# Fitting a nanobody to the strands of an aphid SUMO

A protein surface built mostly from β-strands poses an awkward chemical problem. Its backbone groups need hydrogen-bond partners in the right geometry, while its side chains mix polar tips with greasy patches. The surface here belongs to small ubiquitin-related modifier (SUMO) 2-A-like isoform X1 from the aphid *Myzus persicae*, and the binder was a nanobody.

Target sequence: MDVRVAPEPGSPITLTVMGPGEYCTQFRMKNTCQFKKLMIAYSNVTRLILESLRFQFEGDIINETDTPYSKNLSDGDMIKVFQPMD

Starting nanobody: DVQLVESGGGLVQPGGSLRLSCAASESISSLVFVAWYRQGPGEQRELVAVILRNGKTYYADSVKGRFTISRDNAKNMVYLLMSNLRPEDTAVYYCNRDANAPWGQGTQVTVSS

A model of the two together, with the target as the first chain:
């Protein structure tokens, strides 16, 4: 069992987002907020089509209804963003 | 607002080594990451390496195994140690805390025989 001291639900978290277009940026949210918000924000800032983007944490696909809390993310953790090949 | 200033560039022979420095105006312990980028002649800026607050590092495939990013929170410094340098590593190198933040002047690295 991974014994880490997890932040309380609702705590702020700042994540590193690394994606195509050679961007590495940060995104701040509550750890109980769904990733849909981060995904939409990333799409808007980068002007990339949201449906073309995939988001991963340590190799696992992140679904838009997941939260940093449900995926056990810690402050500063990296979300990788990529566009699958057609 | 944290400002980052690059230094340590220069002329080096192929196979040589060079350490770049990224000096922060405020504590770097509050930054979730610091990244090095580079832009070669006529090329787009590309991500080279990232160091996260928790110490995890990430590298572009083109530099993996040759470059090492590190940080010294006490000195408010982030370093890029470049080893086994090649002519294609010639570029202006930038450090940045967020791709949306203003870019510094960068530091020139030239690898030439």
């Amino acid at each position: 069992m991974d014994v880490r001291v997890a932040p309380e639900p609702g705590s702020p978290i700042t994540l590193t987002v690394m994606g195509p277009g050679e961007y590495c940026t940060q995104f701040r949210m509550k750890n109980t907020c769904q990733f849909k918000k981060l995904m939409i924000a990333y799409s808007n800032v980068t002007r990339l089509i949201l449906e073309s983007l995939r988001f991963q944490f340590e190799g696992d696909i992140i679904n838009e209804t997941d939260t940093p809390y449900s995926k056990n993310l810690s402050d500063g953790d990296m979300i990788k963003v990529f566009q699958p090949m057609d | 607002d944290v400002q980052l200033v690059e230094s340590g560039g220069g002329l080096v022979q192929p196979g040589g080594s060079l350490r770049l420095s990224c000096a922060a105006s405020e504590s770097i312990s509050s930054l979730v990451f610091v990244a090095w980028y580079r832009q070669g002649p006529g090329e787009q800026r590309e991500l080279v390496a990232v160091i996260l607050r928790n110490g995890k590092t990430y590298y572009a495939d083109s530099v993996k195994g040759r470059f090492t990013i590190s940080r010294d929170n006490a000195k408010n410094m982030v370093y890029l140690l470049m080893s086994n340098l090649r002519p294609e590593d010639t570029a202006v190198y930038y450090c940045n805390r967020d791709a949306n933040a203003p870019w510094g002047q960068g530091t020139q690295v030239t690898v030439s025989s």

Residues are numbered sequentially along each chain, not by an antibody scheme. Every structure and outcome here was computed, and none was measured in an experiment. Each trial mutated the best design so far, the parent sequence, and was compared with it.

At the start, the nanobody's CDR1 loop covered the target's strands, CDR2 reached toward target D75 and M78, and CDR3 ran alongside target Y23 to Q26.

## The strand face and the helix beside it

In trial 1, F33L+V50W in the binder greatly weakened predicted binding. F33, in CDR1, had lain across target T16, C24, T25 and Q26, while V50, in CDR2, touched target C24. The variant could not be placed with confidence. Losing a flat ring and adding a bulky one nearby could each have spoiled the fit.

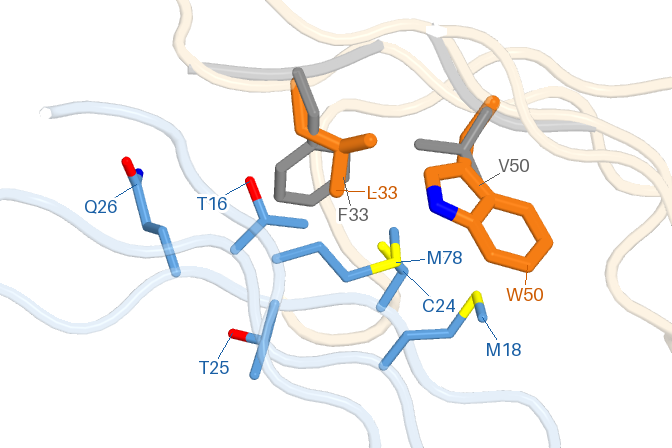
F33L+V50W laid onto the parent's pose near target T16, C24 and M78, with old side chains gray, new ones orange and target residues blue. Here and below, any dashes link polar atoms that lie close in one sampled model; the text counts only contacts that most of the models share.

In trial 2's F33L+D98N variant, predicted recognition of the target was much poorer. D98, in CDR3, had hydrogen-bonded to target T25 and the backbone of Q26. Asparagine keeps the shape but trades a charged oxygen for a hydrogen-bond donor. No reliable pose emerged, and with F33L present again, the loss could not be assigned to either change.

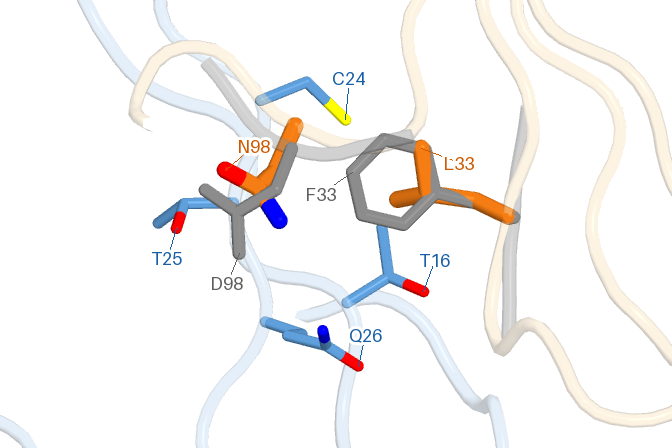
F33L+D98N on the parent's pose, with target T16, C24, T25 and Q26.

Trial 3 put S30T+R97M+N100Y on the binder: predicted binding rose sharply over the parent sequence. In CDR3, N100 had offered a hydrogen bond to target T25. Y100 instead nestled against target Y23 and T25 and the helix residues V45 and T46, a patch suited to a broad ring. R97 had only grazed target Q26, whereas M97 hydrogen-bonded to it through its own backbone. Position 30 made no steady contact either way.

The tyrosine was the likeliest contributor, though it was not isolated, and framework Y37 also gained a bond to the backbone of target E22. All three mutations were carried forward.

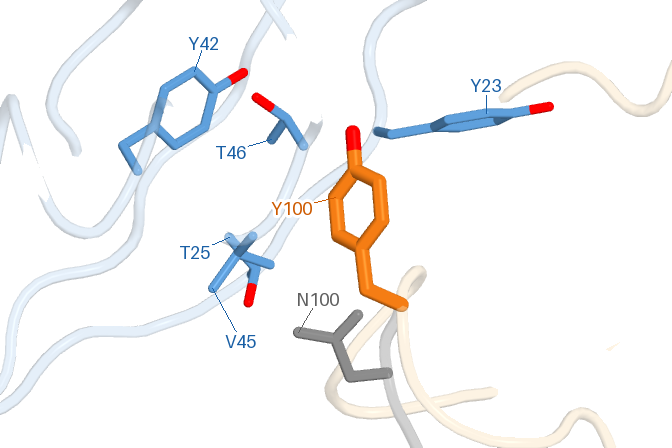
N100Y among target Y23, T25, Y42, V45 and T46.

Trial 4's V32H+F33W variant looked, by prediction, like a far worse binder than the parent sequence. V32 had fitted against target T14, Q26 and G76, next to F33 on the strands. Enlarging both neighbours may have crowded this face, but the pose was too uncertain to tell.

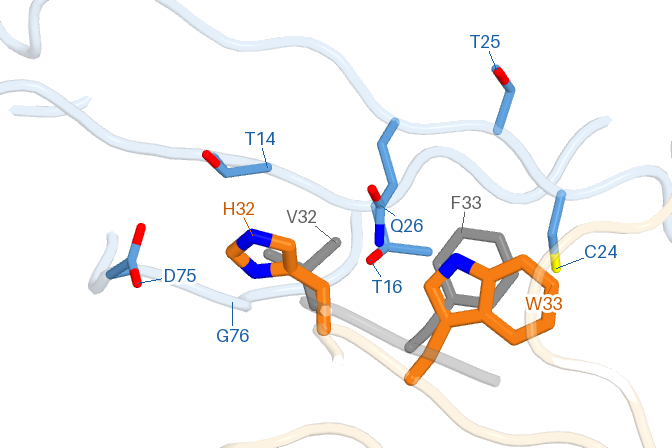
V32H+F33W near target T14, T16, Q26 and G76.

In trial 5, F33Y+Y58M+D98N in the binder sharply weakened predicted binding. The changes added a hydroxyl to the ring over target C24, removed the ring touching target M78 and neutralised the partner of target T25. With no dependable complex, their effects could not be separated.

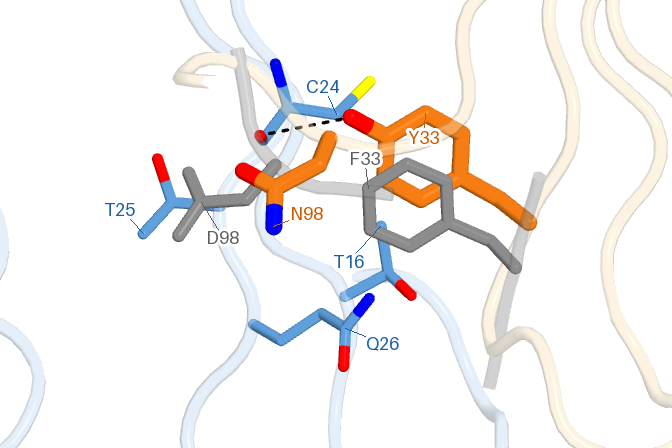
F33Y and D98N beside target T16, C24, T25 and Q26.

## Around target C24, M78 and V45

In trial 6's V50L+M97H variant, modelled recognition was better. V50 had by now only brushed target M18, C24 and M78, while the longer leucine settled against C24 and M78. Filling a gap between sulfur-bearing side chains plausibly helped, especially as H97 lost methionine's backbone bond to target Q26 and barely reached it. Both mutations joined the parent sequence.

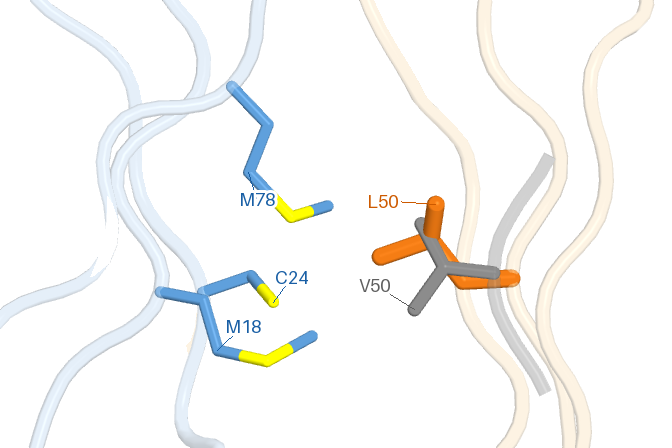
V50L with target M18, C24 and M78.

Trial 7 placed A99K+Y100R on the binder: predicted binding fell far below the parent's. K99 kept alanine's contact with target Y23 and its backbone-to-backbone bond with C24. R100 hydrogen-bonded to target T25 and the Q26 backbone and still touched V45, but gave up Y23 and T46. The new polar bonds apparently did not repay the lost ring, though the added charge at 99 may also have cost something.

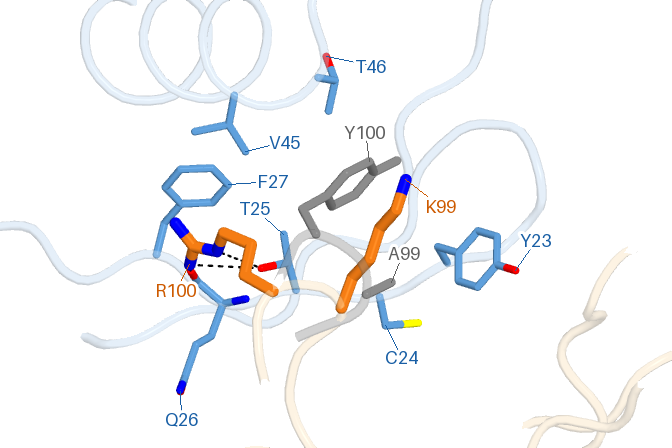
A99K+Y100R near target Y23, T25, Q26 and V45.

Trial 8's Y58F+Y100R variant looked like a worse binder in the prediction. R100 again bonded to target T25 and the Q26 backbone, this time leaving the helix altogether. F58 lost the tyrosine's contact with target M78, and framework Y37 lost its bond to the backbone of target C24. Either mutation could have been responsible.

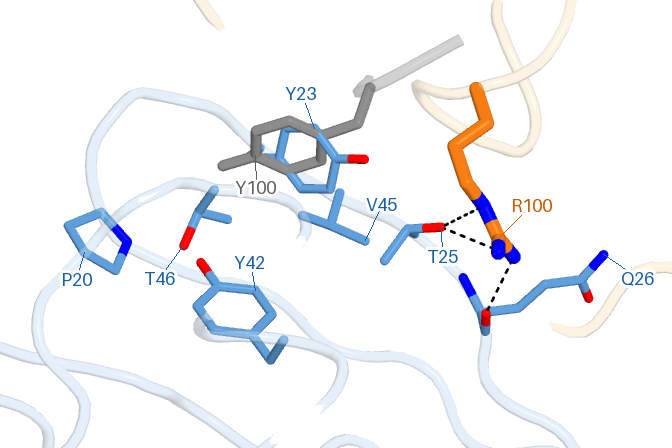
Y100R with target Y23, T25, Q26, V45 and T46.

In trial 9, F33I+Y100F in the binder greatly reduced predicted binding. F100 retained all of tyrosine's partners, while I33 kept target T16 and C24 but lost T25. Binder L50 and L52 also slipped off target C24 and T16, respectively. That points toward position 33, without excluding a role for the missing hydroxyl at 100.

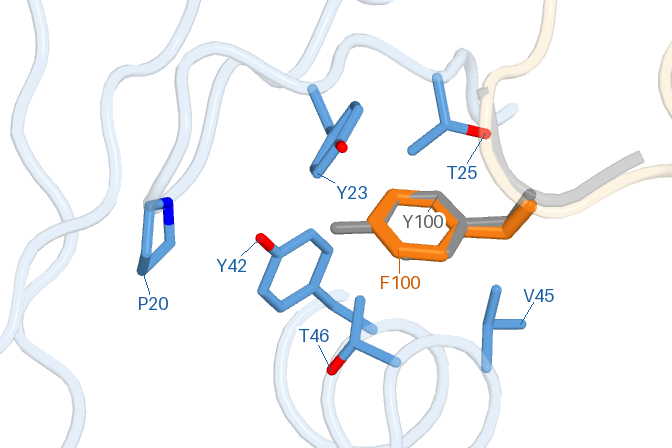
Y100F against target Y23, T25, V45 and T46.

## CDR2 and the target's D75 loop

In trial 10's L52N+Y100H variant, computed recognition was much poorer. L52 had rested on target T16, whereas asparagine bonded to the backbone of target G76 and touched M78. The smaller, more polar H100 only skimmed target Y23, T25 and V45. A new hydrogen bond seemed to be poor compensation for two lost nonpolar contact patches.

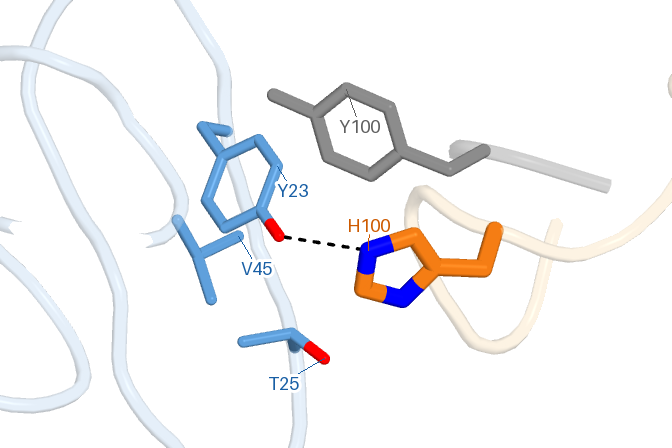
Y100H near target Y23, T25 and V45, with the old binder laid onto the new pose.

Trial 11 introduced L52Y+A99E on the binder: predicted binding dropped steeply. A large ring replaced the leucine at target T16, and an acid replaced the alanine beside target Y23, one residue from E22. Crowding or charge repulsion could explain the result, but there was no trustworthy pose to check.

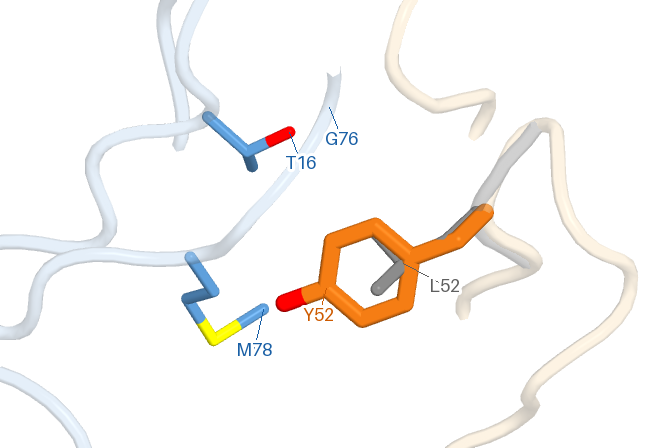
L52Y on the parent's pose, with target T16, G76 and M78.

Trial 12's I28K+R53K variant looked like a better binder than the parent sequence in the model. K53 preserved arginine's salt bridge with target D75, and position 28 in CDR1 had no steady contact before or after. Elsewhere, H97 gained a hydrogen bond to target Q26 and L50 lost touch with target M78. These contacts did not clearly explain the gain. Both lysines were carried forward.

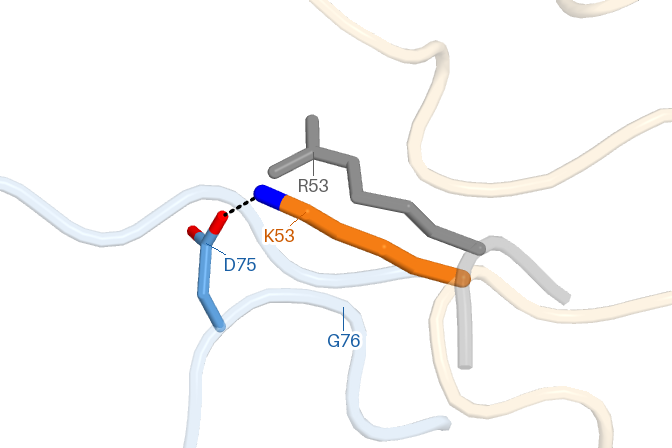
R53K beside target D75 and G76.

## CDR1 and CDR3 along target T25 and Q26

In trial 13, F33P+Y100F in the binder weakened predicted binding. F100 again kept tyrosine's contacts. P33 touched target Q26 in place of T16, C24 and T25, and neighbouring V32 lost all its partners, suggesting that proline had reshaped CDR1. The contacts did not explain why the drop was milder than with F33I+Y100F.

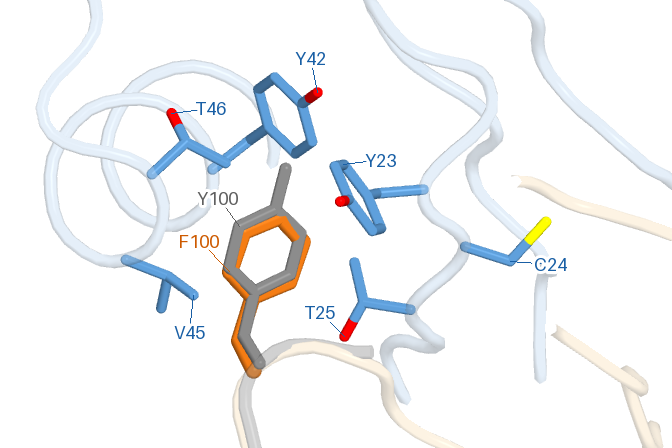
Y100F with target Y23, T25, V45 and T46.

In trial 14's K53V+D98V variant, predicted recognition was far poorer. Valine could supply neither K53's salt bridge to target D75 nor D98's side-chain hydrogen bond to target T25. Both polar links were removed together, and the binding pose became uncertain.

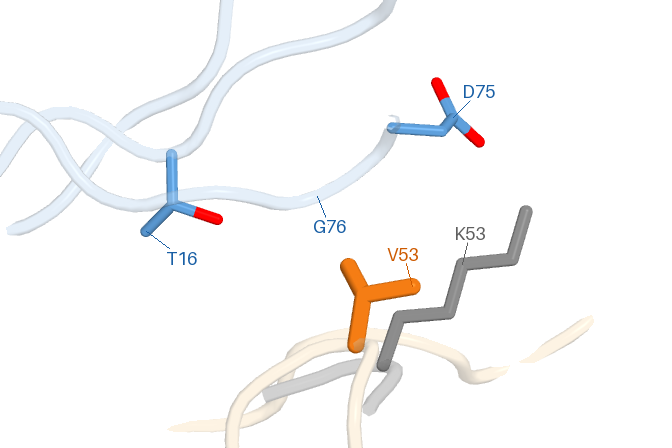
K53V on the parent's pose, near target D75 and G76.

Trial 15 made V32Q+H97S on the binder: predicted binding was well down against the parent's. Q32 still touched target T14 and Q26 and now bonded to the G76 backbone. S97, however, lost both of histidine's hydrogen bonds to target Q26. That loss may have mattered, as may the cost of burying a polar amide where valine had been.

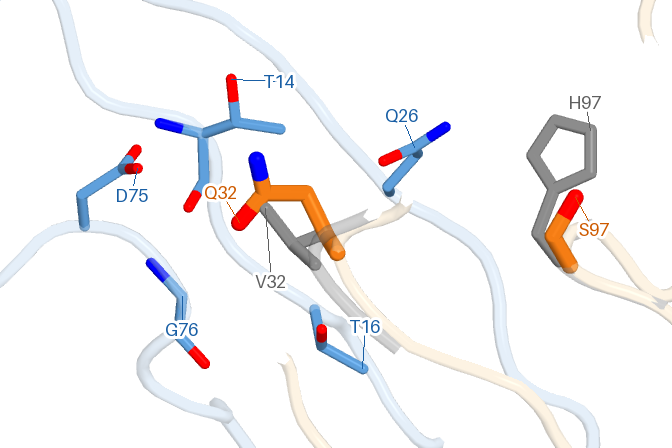
V32Q+H97S with target T14, Q26 and G76.

Trial 16's D98A+A99L variant was predicted to be a much worse binder. A98 lost the hydrogen bond to target T25 and made only glancing contact. L99 kept the backbone pairing with target C24 and added contacts with T25, but binder Y100 came away from target Y23 and T25. The leucine may have gained its contacts at the tyrosine's expense.

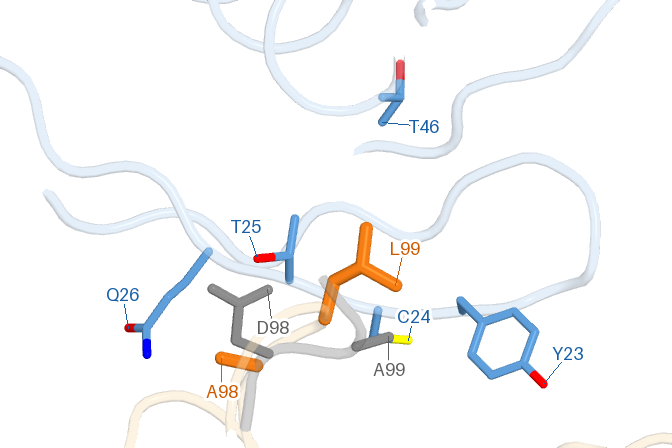
D98A+A99L along target Y23, C24, T25 and Q26.

## The loops at either side of the site

In trial 17, K53T+N54S+D98Y in the binder severely weakened predicted binding. Threonine removed the charge facing target D75, and tyrosine put a bulky ring where aspartate had bonded to target T25. N54 had hardly reached target D77, making it the least likely cause, although no convincing pose was available to confirm this.

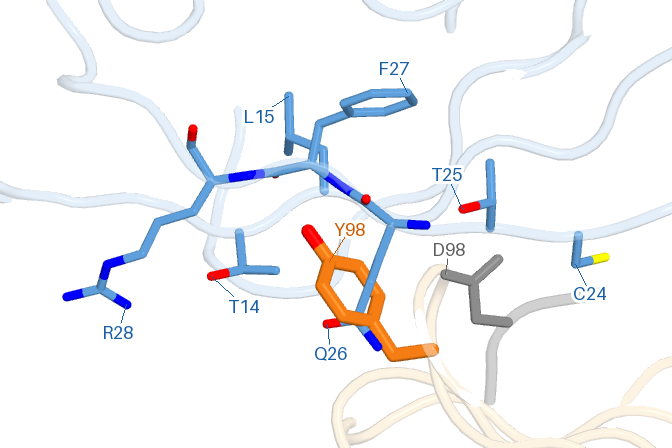
D98Y on the parent's pose, near target T25, Q26 and R28.

In trial 18's L50Y+D98S+Y100L variant, modelled recognition was much poorer. The mutations enlarged the residue against target C24, shortened the partner of T25 and removed the ring beside V45 and T46. The complex could not be modelled reliably. Like tryptophan earlier, tyrosine may have been too large for position 50, but neither was tested alone.

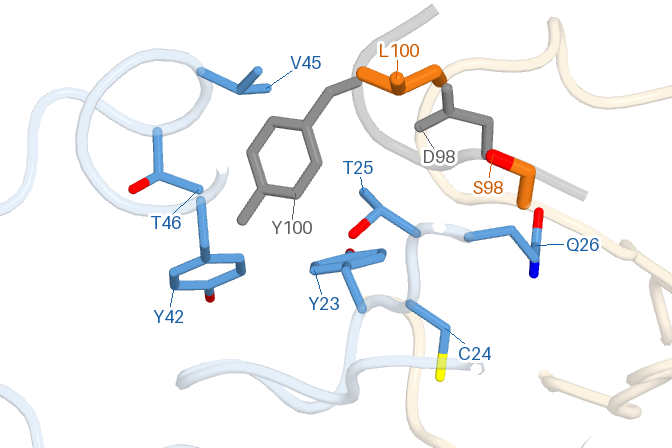
D98S and Y100L near target Y23, T25, V45 and T46.

Trial 19 put L52R+Y100L on the binder: predicted binding fell sharply. R52 touched target M78 instead of T16, while binder Y58 left M78. L100 reached target T25, V45 and T46 but missed Y23, suggesting that leucine could not span the whole patch as tyrosine had.

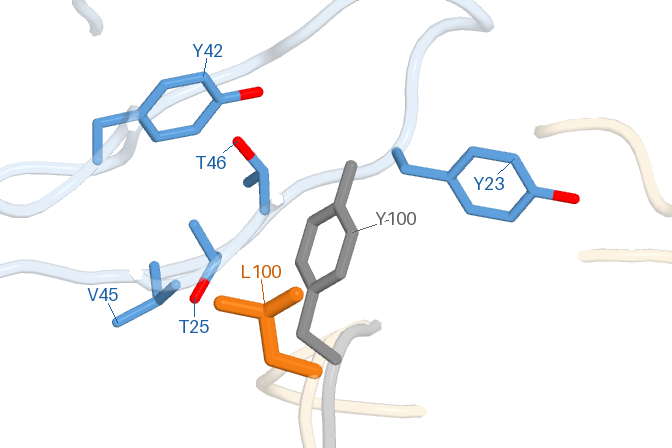
Y100L among target Y23, T25, V45 and T46.

## What this target wants from a binder

The best design was the one from trial 12, carrying I28K+S30T+V50L+R53K+R97H+N100Y relative to the start. It had a confidently modelled interface and far better predicted binding than the starting nanobody.

Final nanobody: DVQLVESGGGLVQPGGSLRLSCAASESKSTLVFVAWYRQGPGEQRELVALILKNGKTYYADSVKGRFTISRDNAKNMVYLLMSNLRPEDTAVYYCNHDAYAPWGQGTQVTVSS

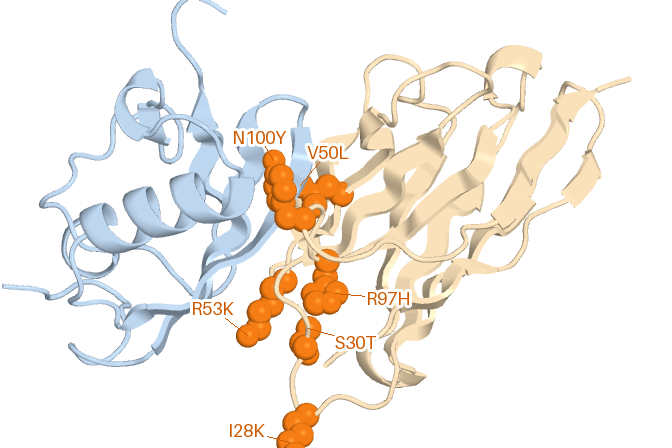
The final complex, with the target pale blue, the binder pale orange and side chains that differ from the start as orange spheres.

Because mutations always came in groups, the preference at any one position is an inference. The predictions favor tyrosine at binder position 100, spanning target Y23, T25, V45 and T46, and phenylalanine at 33, covering target T16, C24 and T25. They also favor modest nonpolar side chains around these rings: V32 by target T14, L50 against C24, L52 against T16 and A99 beside Y23. Binder Y58 covers target M78.

The favored polar links are binder D98 to target T25, H97 to Q26 and a positive charge at 53 facing D75. Binder Y37 and the backbone of A99 hydrogen-bond to the backbone of the target's strand.

The predictions argue against replacing F33, D98 or Y100 once in place, since every variant that did so lost ground, even with close chemical relatives. They also discourage large rings at 32, 50 or 52, bigger residues at 99, removing the charge at 53, and trading a well-fitted nonpolar contact for an extra hydrogen bond.